The target is large ribosomal subunit protein bL25 from Bacillota: MEEIVLKADARTEKPNKVRREGFIPGVLNGPGTASVPVKFDGTAIRKVIAKHGEHAKLWIDFDNDKKYGFLKEIQRDPVEPKILHVSVQLVARDQLVKAHLPIVIQGHAELEHKLLQLQIQKAVIEVEGKAAVVPEEVTVDVSGMELGKTITAADFHLPEGVKVLDPENETYAVIKQVKEEAPEEEDKGEEQQQEAAE

The starting minibinder is: SYSKAEKELIYLIEFVFRLAEGLSGKEGEEILRKAFFILEDIIKESENLTGEERERVEDILFAYFQKVMKKIKERSQ

Predicted structure:
Amino acid sequence: MEEIVLKADARTEKPNKVRREGFIPGVLNGPGTASVPVKFDGTAIRKVIAKHGEHAKLWIDFDNDKKYGFLKEIQRDPVEPKILHVSVQLVARDQLVKAHLPIVIQGHAELEHKLLQLQIQKAVIEVEGKAAVVPEEVTVDVSGMELGKTITAADFHLPEGVKVLDPENETYAVIKQVKEEAPEEEDKGEEQQQEAAE
Amino acid sequence: SYSKAEKELIYLIEFVFRLAEGLSGKEGEEILRKAFFILEDIIKESENLTGEERERVEDILFAYFQKVMKKIKERSQ
Repeated sequence: MEEIVLKADARTEKPNKVRREGFIPGVLNGPGTASVPVKFDGTAIRKVIAKHGEHAKLWIDFDNDKKYGFLKEIQRDPVEPKILHVSVQLVARDQLVKAHLPIVIQGHAELEHKLLQLQIQKAVIEVEGKAAVVPEEVTVDVSGMELGKTITAADFHLPEGVKVLDPENETYAVIKQVKEEAPEEEDKGEEQQQEAAE
Repeated sequence: SYSKAEKELIYLIEFVFRLAEGLSGKEGEEILRKAFFILEDIIKESENLTGEERERVEDILFAYFQKVMKKIKERSQ
């Protein structure tokens, strides 16, 4: 795993001046202390996000000290293509954190070959674990799954020490048959139900 | 308005990412990342940009990268 170090400098300047100088204004949120206004080199931030995602774990080099944390929030202009502000949450590596992890599906093509499709019901999973251990995403391989299979927390491969906070019976996806060859049979079933209800 | 130096870089960015829109899978994502880093190096070494111009071009590069990466990931379901 590549170790990421991002330098942060204290700031007193207005955000527009910071951005004109090639920096992005931000904040370090520490445990038990007031937030510290900082600025990050814009190129460095964009590279980190491009390589490791919007919730990258990293070391912050601030005031000749390195502190561990993660990117918490990236604020973007709704009209122009620019980053307005970056929030970092500082944590101890062994501090328990809660995170919403995106679910990455693998093997979708094999389902299509079997005339099956994946119906997504929840695209993220909420977990808790030590900051250094919690992954940035979870994956599930659906290539060998059968019609009617429901994907639950038990189907993910999470590192030791990572706990799922969602209910145990939470359904993230369901394997369904591709729609089409059964529509007339479904229509007949609906008519039978309507007649019985009369 | 954009300066001549900005327009040339923006055109290059648009050209690269238009070609990249057809990429798919993990291989496509890796190629897109490589393209992003190459373009970042080109912008960093450009001597004809002011700080404000460089920031605008880097914002545009980043926006195109994220837009195309999203499309690649959606196609790779």

All structures and binding outcomes here are computed predictions, not assay results.

The binder's Phe62, in helix 3, rests against target Arg46, Ile49 and Ile83. Would you expect glutamate in place of Phe62 to destabilise the complex?

Yes, the complex is predicted to be less stable, and no reliable pose emerges. A charged group is probably a poor neighbour for two isoleucines. The starting design remains the baseline, the best design so far, on which each trial builds.

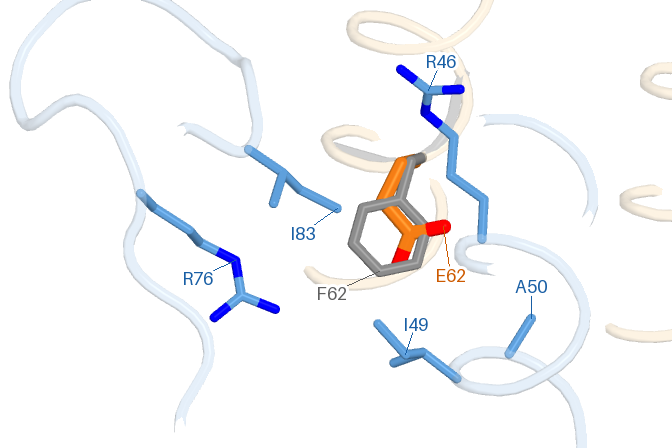
Glutamate (orange) in place of Phe62 (gray), overlaid on the baseline pose, with target Arg46, Ile49 and Ile83 (blue). Each close-up shows one of several predicted models, with close polar atoms joined by dashes; the discussion ignores those that don't recur across predictions.

The binder's Asp59, in helix 3, forms a salt bridge with target Arg46 and touches Pro81 and Lys82. Does phenylalanine in place of Asp59 tighten or loosen the modelled complex?

It loosens the modelled complex and is set aside. The binder's placement becomes uncertain, plausibly because the ring cannot supply the charge that paired with Arg46.

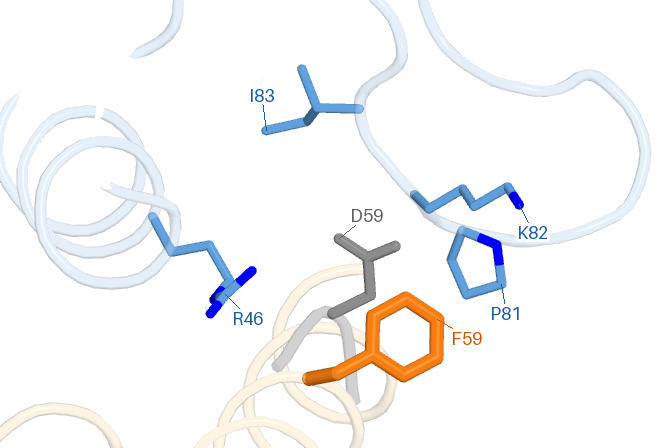
Phenylalanine in place of Asp59, with target Arg46, Pro81 and Lys82.

The binder's Gly51, in helix 3, has no lasting contact with the target. Can you tell whether leucine in place of Gly51 compromises binding?

It doesn't; it strengthens predicted binding, and Leu51 joins the baseline. The new side chain reaches target Glu21. That contact may help, as may leucine's greater tendency to form a helix.

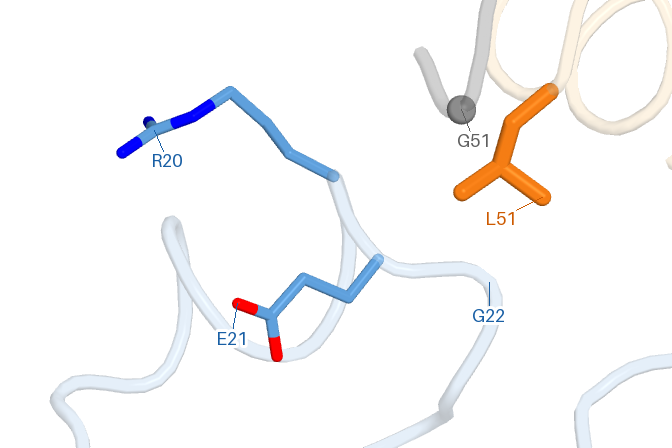
Leucine in place of Gly51, with target Arg20, Glu21 and Gly22.

The binder's Glu58, in helix 3, lies against target Thr43 and Arg46, making a hydrogen bond to the first and a salt bridge to the second. Does glutamine in place of Glu58 give a stronger or weaker binder than the baseline?

Weaker, by prediction, so Glu58 stays. The variant has no well-defined pose. Glutamine is similar in size but neutral, which points to the lost charge as the cause.

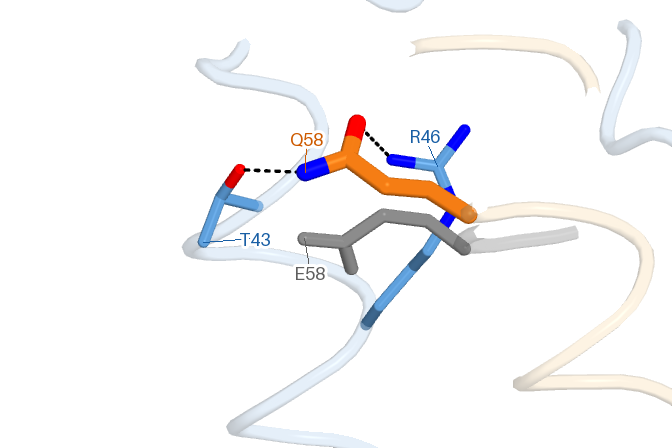
Glutamine in place of Glu58, with target Thr43 and Arg46.

Does arginine in place of the binder's Phe62, the ring beside target Arg46, Ile49 and Ile83, weaken the interaction?

Yes, it greatly weakens the predicted interaction and is dropped. The binder cannot be placed with confidence. Arginine probably brings charge into a nonpolar patch while also repelling Arg46.

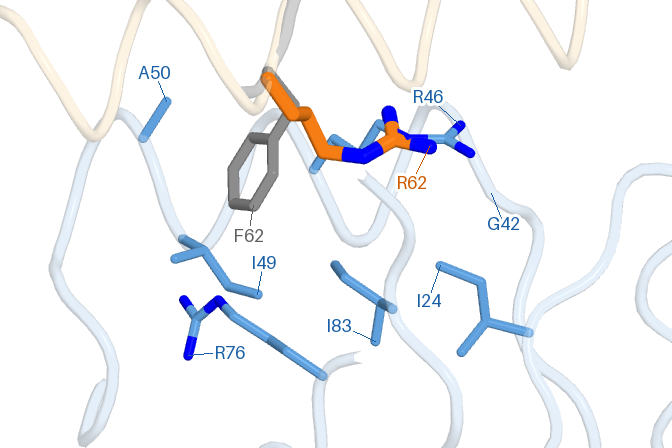
Arginine in place of Phe62, overlaid on the baseline pose, with target Arg46, Ile49 and Ile83.

The binder's Phe37, in helix 2, leans on target Lys47 and Lys51. Would tryptophan in place of Phe37 disrupt binding?

Yes, predicted binding is severely disrupted, so Phe37 stays. No dependable pose results; the larger ring may not fit against the two lysine side chains.

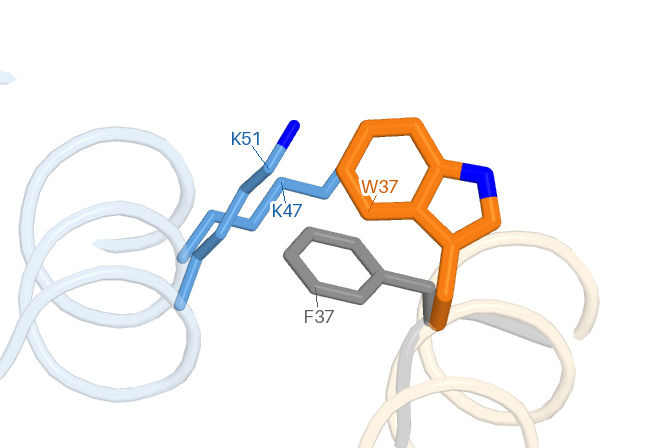
Tryptophan in place of Phe37, overlaid on the baseline pose, with target Lys47 and Lys51.

Gln77, at the binder's C-terminus, has a backbone hydrogen bond with target His108. Would you expect asparagine in place of Gln77 to destabilise the complex?

No, predicted stability stays about the same, and the baseline stands. Asn77 has no persistent target contact, suggesting that the hydrogen bond contributes little.

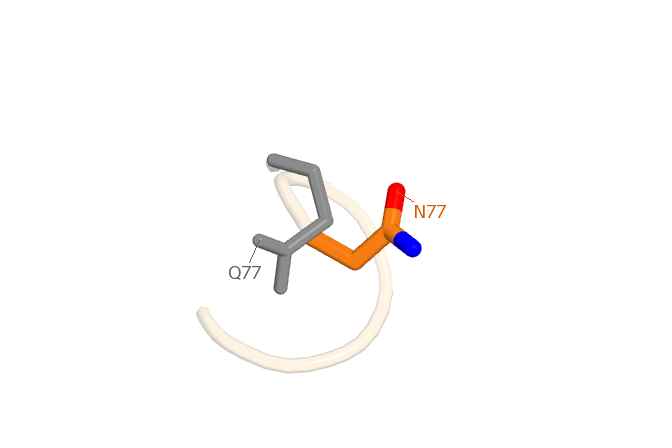
Asparagine in place of Gln77, with the baseline overlaid on the variant's pose and no target residue near enough to draw.

The binder's Ala63, in helix 3, only grazes target Pro81. Does tryptophan in place of Ala63 tighten or loosen the modelled complex?

Neither; the modelled complex is about as stable, and Ala63 stays. Tryptophan makes fuller contact with Pro81, so this position seems to accept bulk without rewarding it.

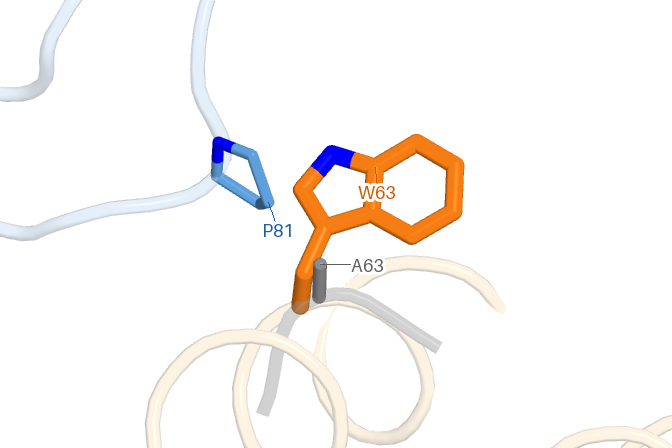
Tryptophan in place of Ala63, with target Pro81.

The binder's Glu40, in helix 2, sits against target Lys47. Can you tell whether methionine in place of Glu40 compromises binding?

It doesn't; predicted binding strengthens, and Met40 joins Leu51 in the baseline. Methionine keeps the Lys47 contact and adds target Thr43. Its flexible, nonpolar chain probably suits the threonine's methyl group and the lysine's hydrocarbon stem.

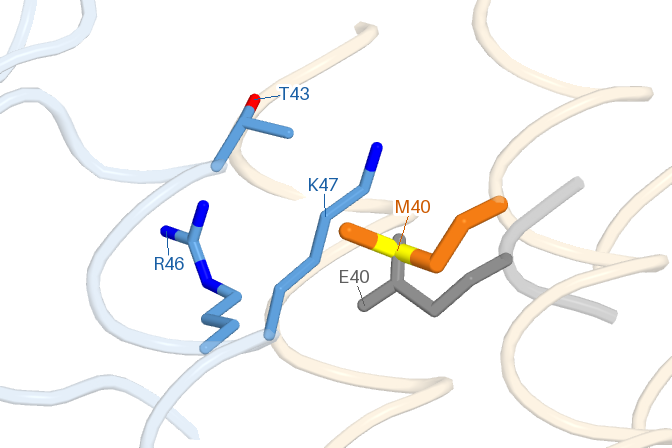
Methionine in place of Glu40, with target Thr43, Arg46 and Lys47.

The binder's Asp59 pairs with target Arg46 and touches Pro81 and Lys82. Does asparagine in place of Asp59 give a stronger or weaker binder than the baseline?

Weaker, as computed, so Asp59 stays. The binder adopts a different pose, with Asn59 touching target Ile120 and hydrogen bonding to its backbone. Since neutral replacements both large and small fare worse, the charge probably helps anchor the baseline pose.

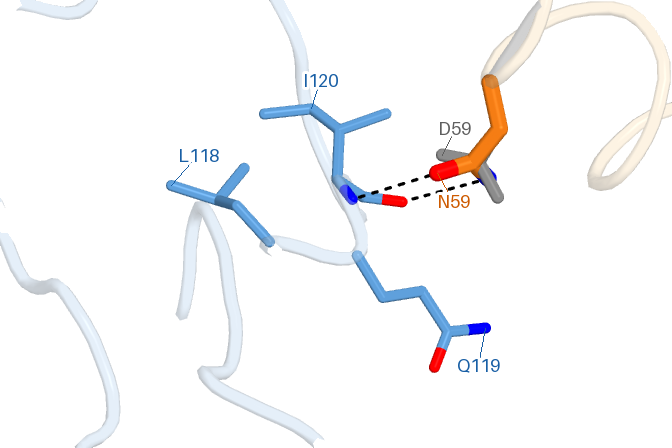
Asparagine in place of Asp59, with the baseline overlaid on the variant's pose near target Leu118, Gln119 and Ile120.

The binder's Glu55, in helix 3, touches target Gly22 and forms another salt bridge with Arg46. Does glutamine in place of Glu55 weaken the interaction?

No, the predicted interaction is essentially unaffected, and the baseline is retained. Gln55 stays against Gly22 and hydrogen bonds to its backbone, while binder Phe36 loses contact with target Lys47. This salt bridge may be dispensable, or the new hydrogen bond may offset its loss.

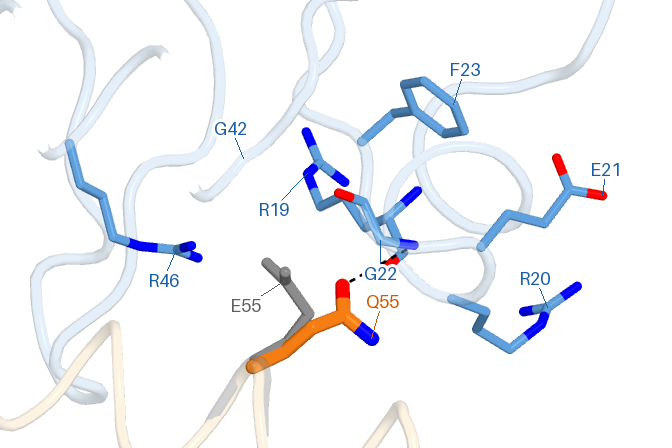
Glutamine in place of Glu55, with target Gly22 and Arg46.

Would glutamine in place of the binder's Phe37, which lies along target Lys47 and Lys51, disrupt binding?

Yes, computed binding is badly disrupted, and the replacement is dropped. The pose is left unresolved. Together with the tryptophan trial, this suggests that the lysines favor a nonpolar surface of about phenylalanine's size.

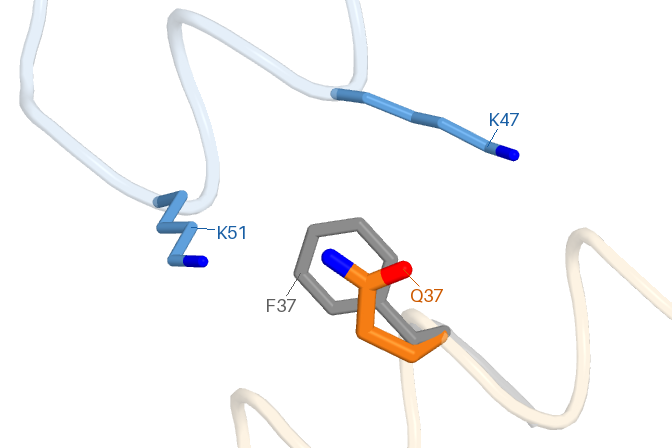
Glutamine in place of Phe37, overlaid on the baseline pose, with target Lys47 and Lys51.

The binder's Phe36, in helix 2, nestles against target Arg46, Lys47 and Ala50. Would you expect tyrosine in place of Phe36 to destabilise the complex?

Yes, the complex is predicted to be far less stable, so Phe36 stays. Tyrosine retains only the Ala50 contact. Its hydroxyl may be hard to accommodate or bury, pushing the ring away from Arg46 and Lys47.

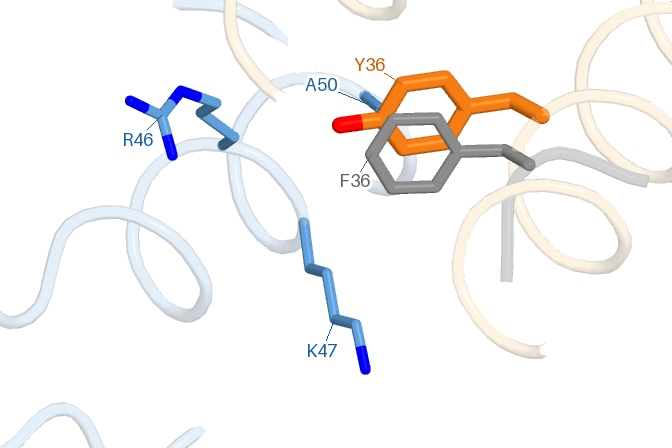
Tyrosine in place of Phe36, with target Arg46, Lys47 and Ala50.

The binder's Phe62 meets target Arg46, Ile49 and Ile83. Does leucine in place of Phe62 tighten or loosen the modelled complex?

It tightens the modelled complex greatly, and Leu62 joins Leu51 and Met40 in the baseline. Leucine keeps Arg46 and Ile49 and trades Ile83 for target Ala50. Unlike glutamate and arginine, it preserves the nonpolar character here, and its smaller, branched shape may fit the target helix better than a ring.

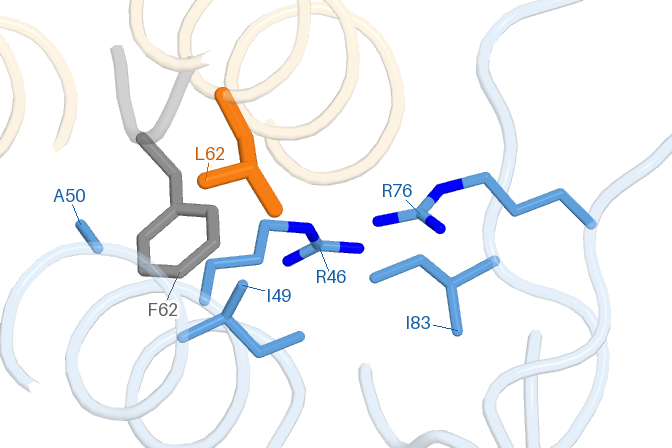
Leucine in place of Phe62, with target Arg46, Ile49, Ala50 and Ile83.

The binder's Leu9, in helix 1, makes no consistent target contact. Can you tell whether isoleucine in place of Leu9 compromises binding?

Predicted binding is intact but no better, so Leu9 stays. Ile9 likewise has no regular partner on the target. Elsewhere, binder Leu51 gains target Gly22 and binder Phe36 loses target Lys47, apparently with little net effect.

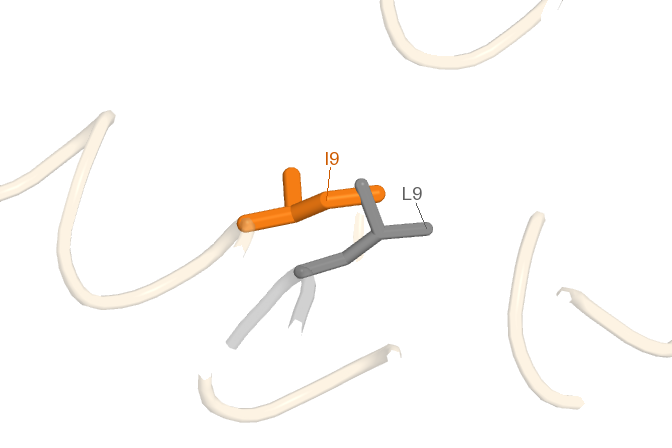
Isoleucine in place of Leu9, with no target residue near enough to draw.

The binder's Glu55 rests on target Gly22 and pairs with Arg46. Does lysine in place of Glu55 give a stronger or weaker binder than the baseline?

Far weaker, by prediction, so Glu55 stays. Lys55 loses both contacts and hydrogen bonds to the backbone of target Arg19, while binder Leu51 picks up Gly22. Because neutral glutamine is tolerated, the likely problem is positive charge near Arg46, more than the missing salt bridge.

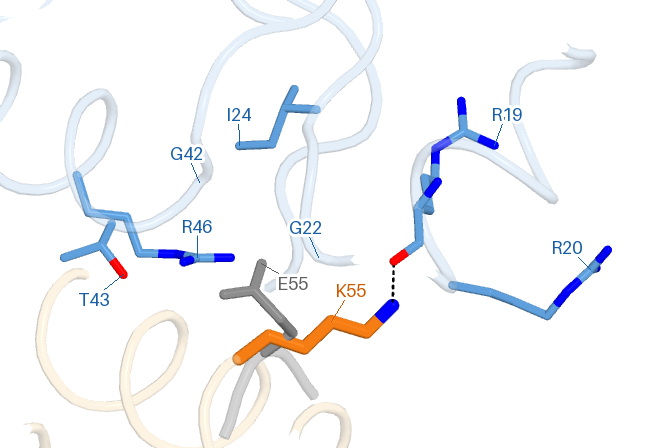
Lysine in place of Glu55, with target Arg19, Gly22 and Arg46.

The binder's Glu58 hydrogen bonds to target Thr43 and forms a salt bridge with Arg46. Does tryptophan in place of Glu58 weaken the interaction?

Yes, it sharply weakens the predicted interaction, and Glu58 stays. Tryptophan touches both residues but makes neither polar bond. Binder Met40 gains target Arg46, binder Leu51 gains target Gly22, and binder Asp41 forms a salt bridge with target Lys47, yet these do not compensate. As with glutamine, losing the carboxylate seems costly.

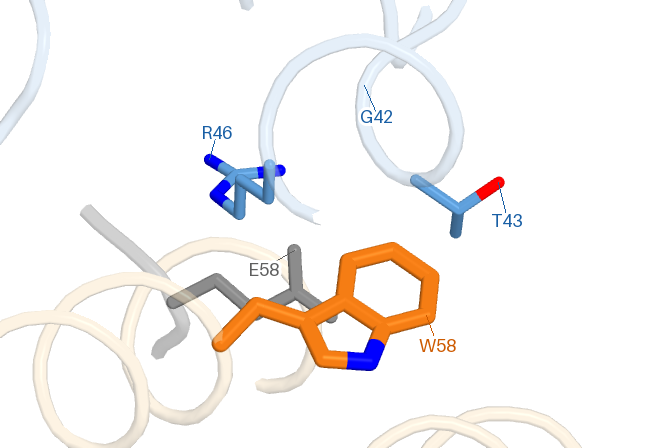
Tryptophan in place of Glu58, with target Gly42, Thr43 and Arg46.

The best design overall carries methionine in place of Glu40, leucine in place of Gly51 and leucine in place of Phe62. It is predicted to bind far better than the start, with a confidently modelled interface.

Its sequence is: SYSKAEKELIYLIEFVFRLAEGLSGKEGEEILRKAFFILMDIIKESENLTLEERERVEDILLAYFQKVMKKIKERSQ

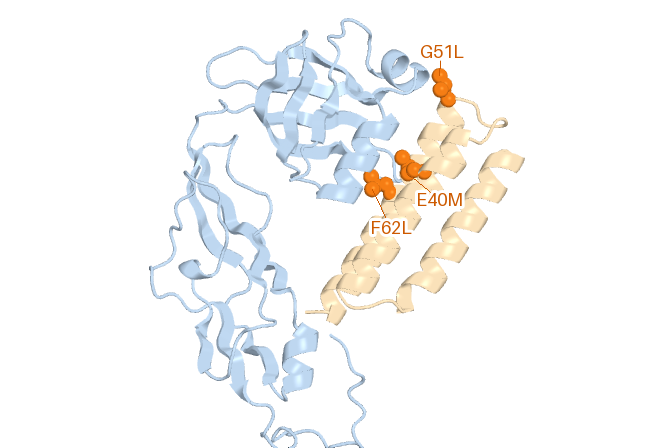
The whole final complex, with the target pale blue, the binder pale orange, and binder Met40, Leu51 and Leu62 as orange spheres.

The predictions favor a binder whose helices 2 and 3 combine acidic and nonpolar side chains around the target helix bearing Arg46. Binder Glu58 and Asp59 appear to need their negative charges, whereas position 55 accepts glutamate or glutamine. For nonpolar contact with the target from Thr43 to Lys51, the predictions favor phenylalanine at binder positions 36 and 37, methionine at 40 and especially leucine at 62. Leucine at binder position 51, beside target Glu21, also helps.

On the binder, the predictions argue against charge at 62, lysine at 55, removing the acid at 58 or 59, and glutamine at 37. Even a related aromatic ring, tyrosine at 36 or tryptophan at 37, carries a large predicted cost.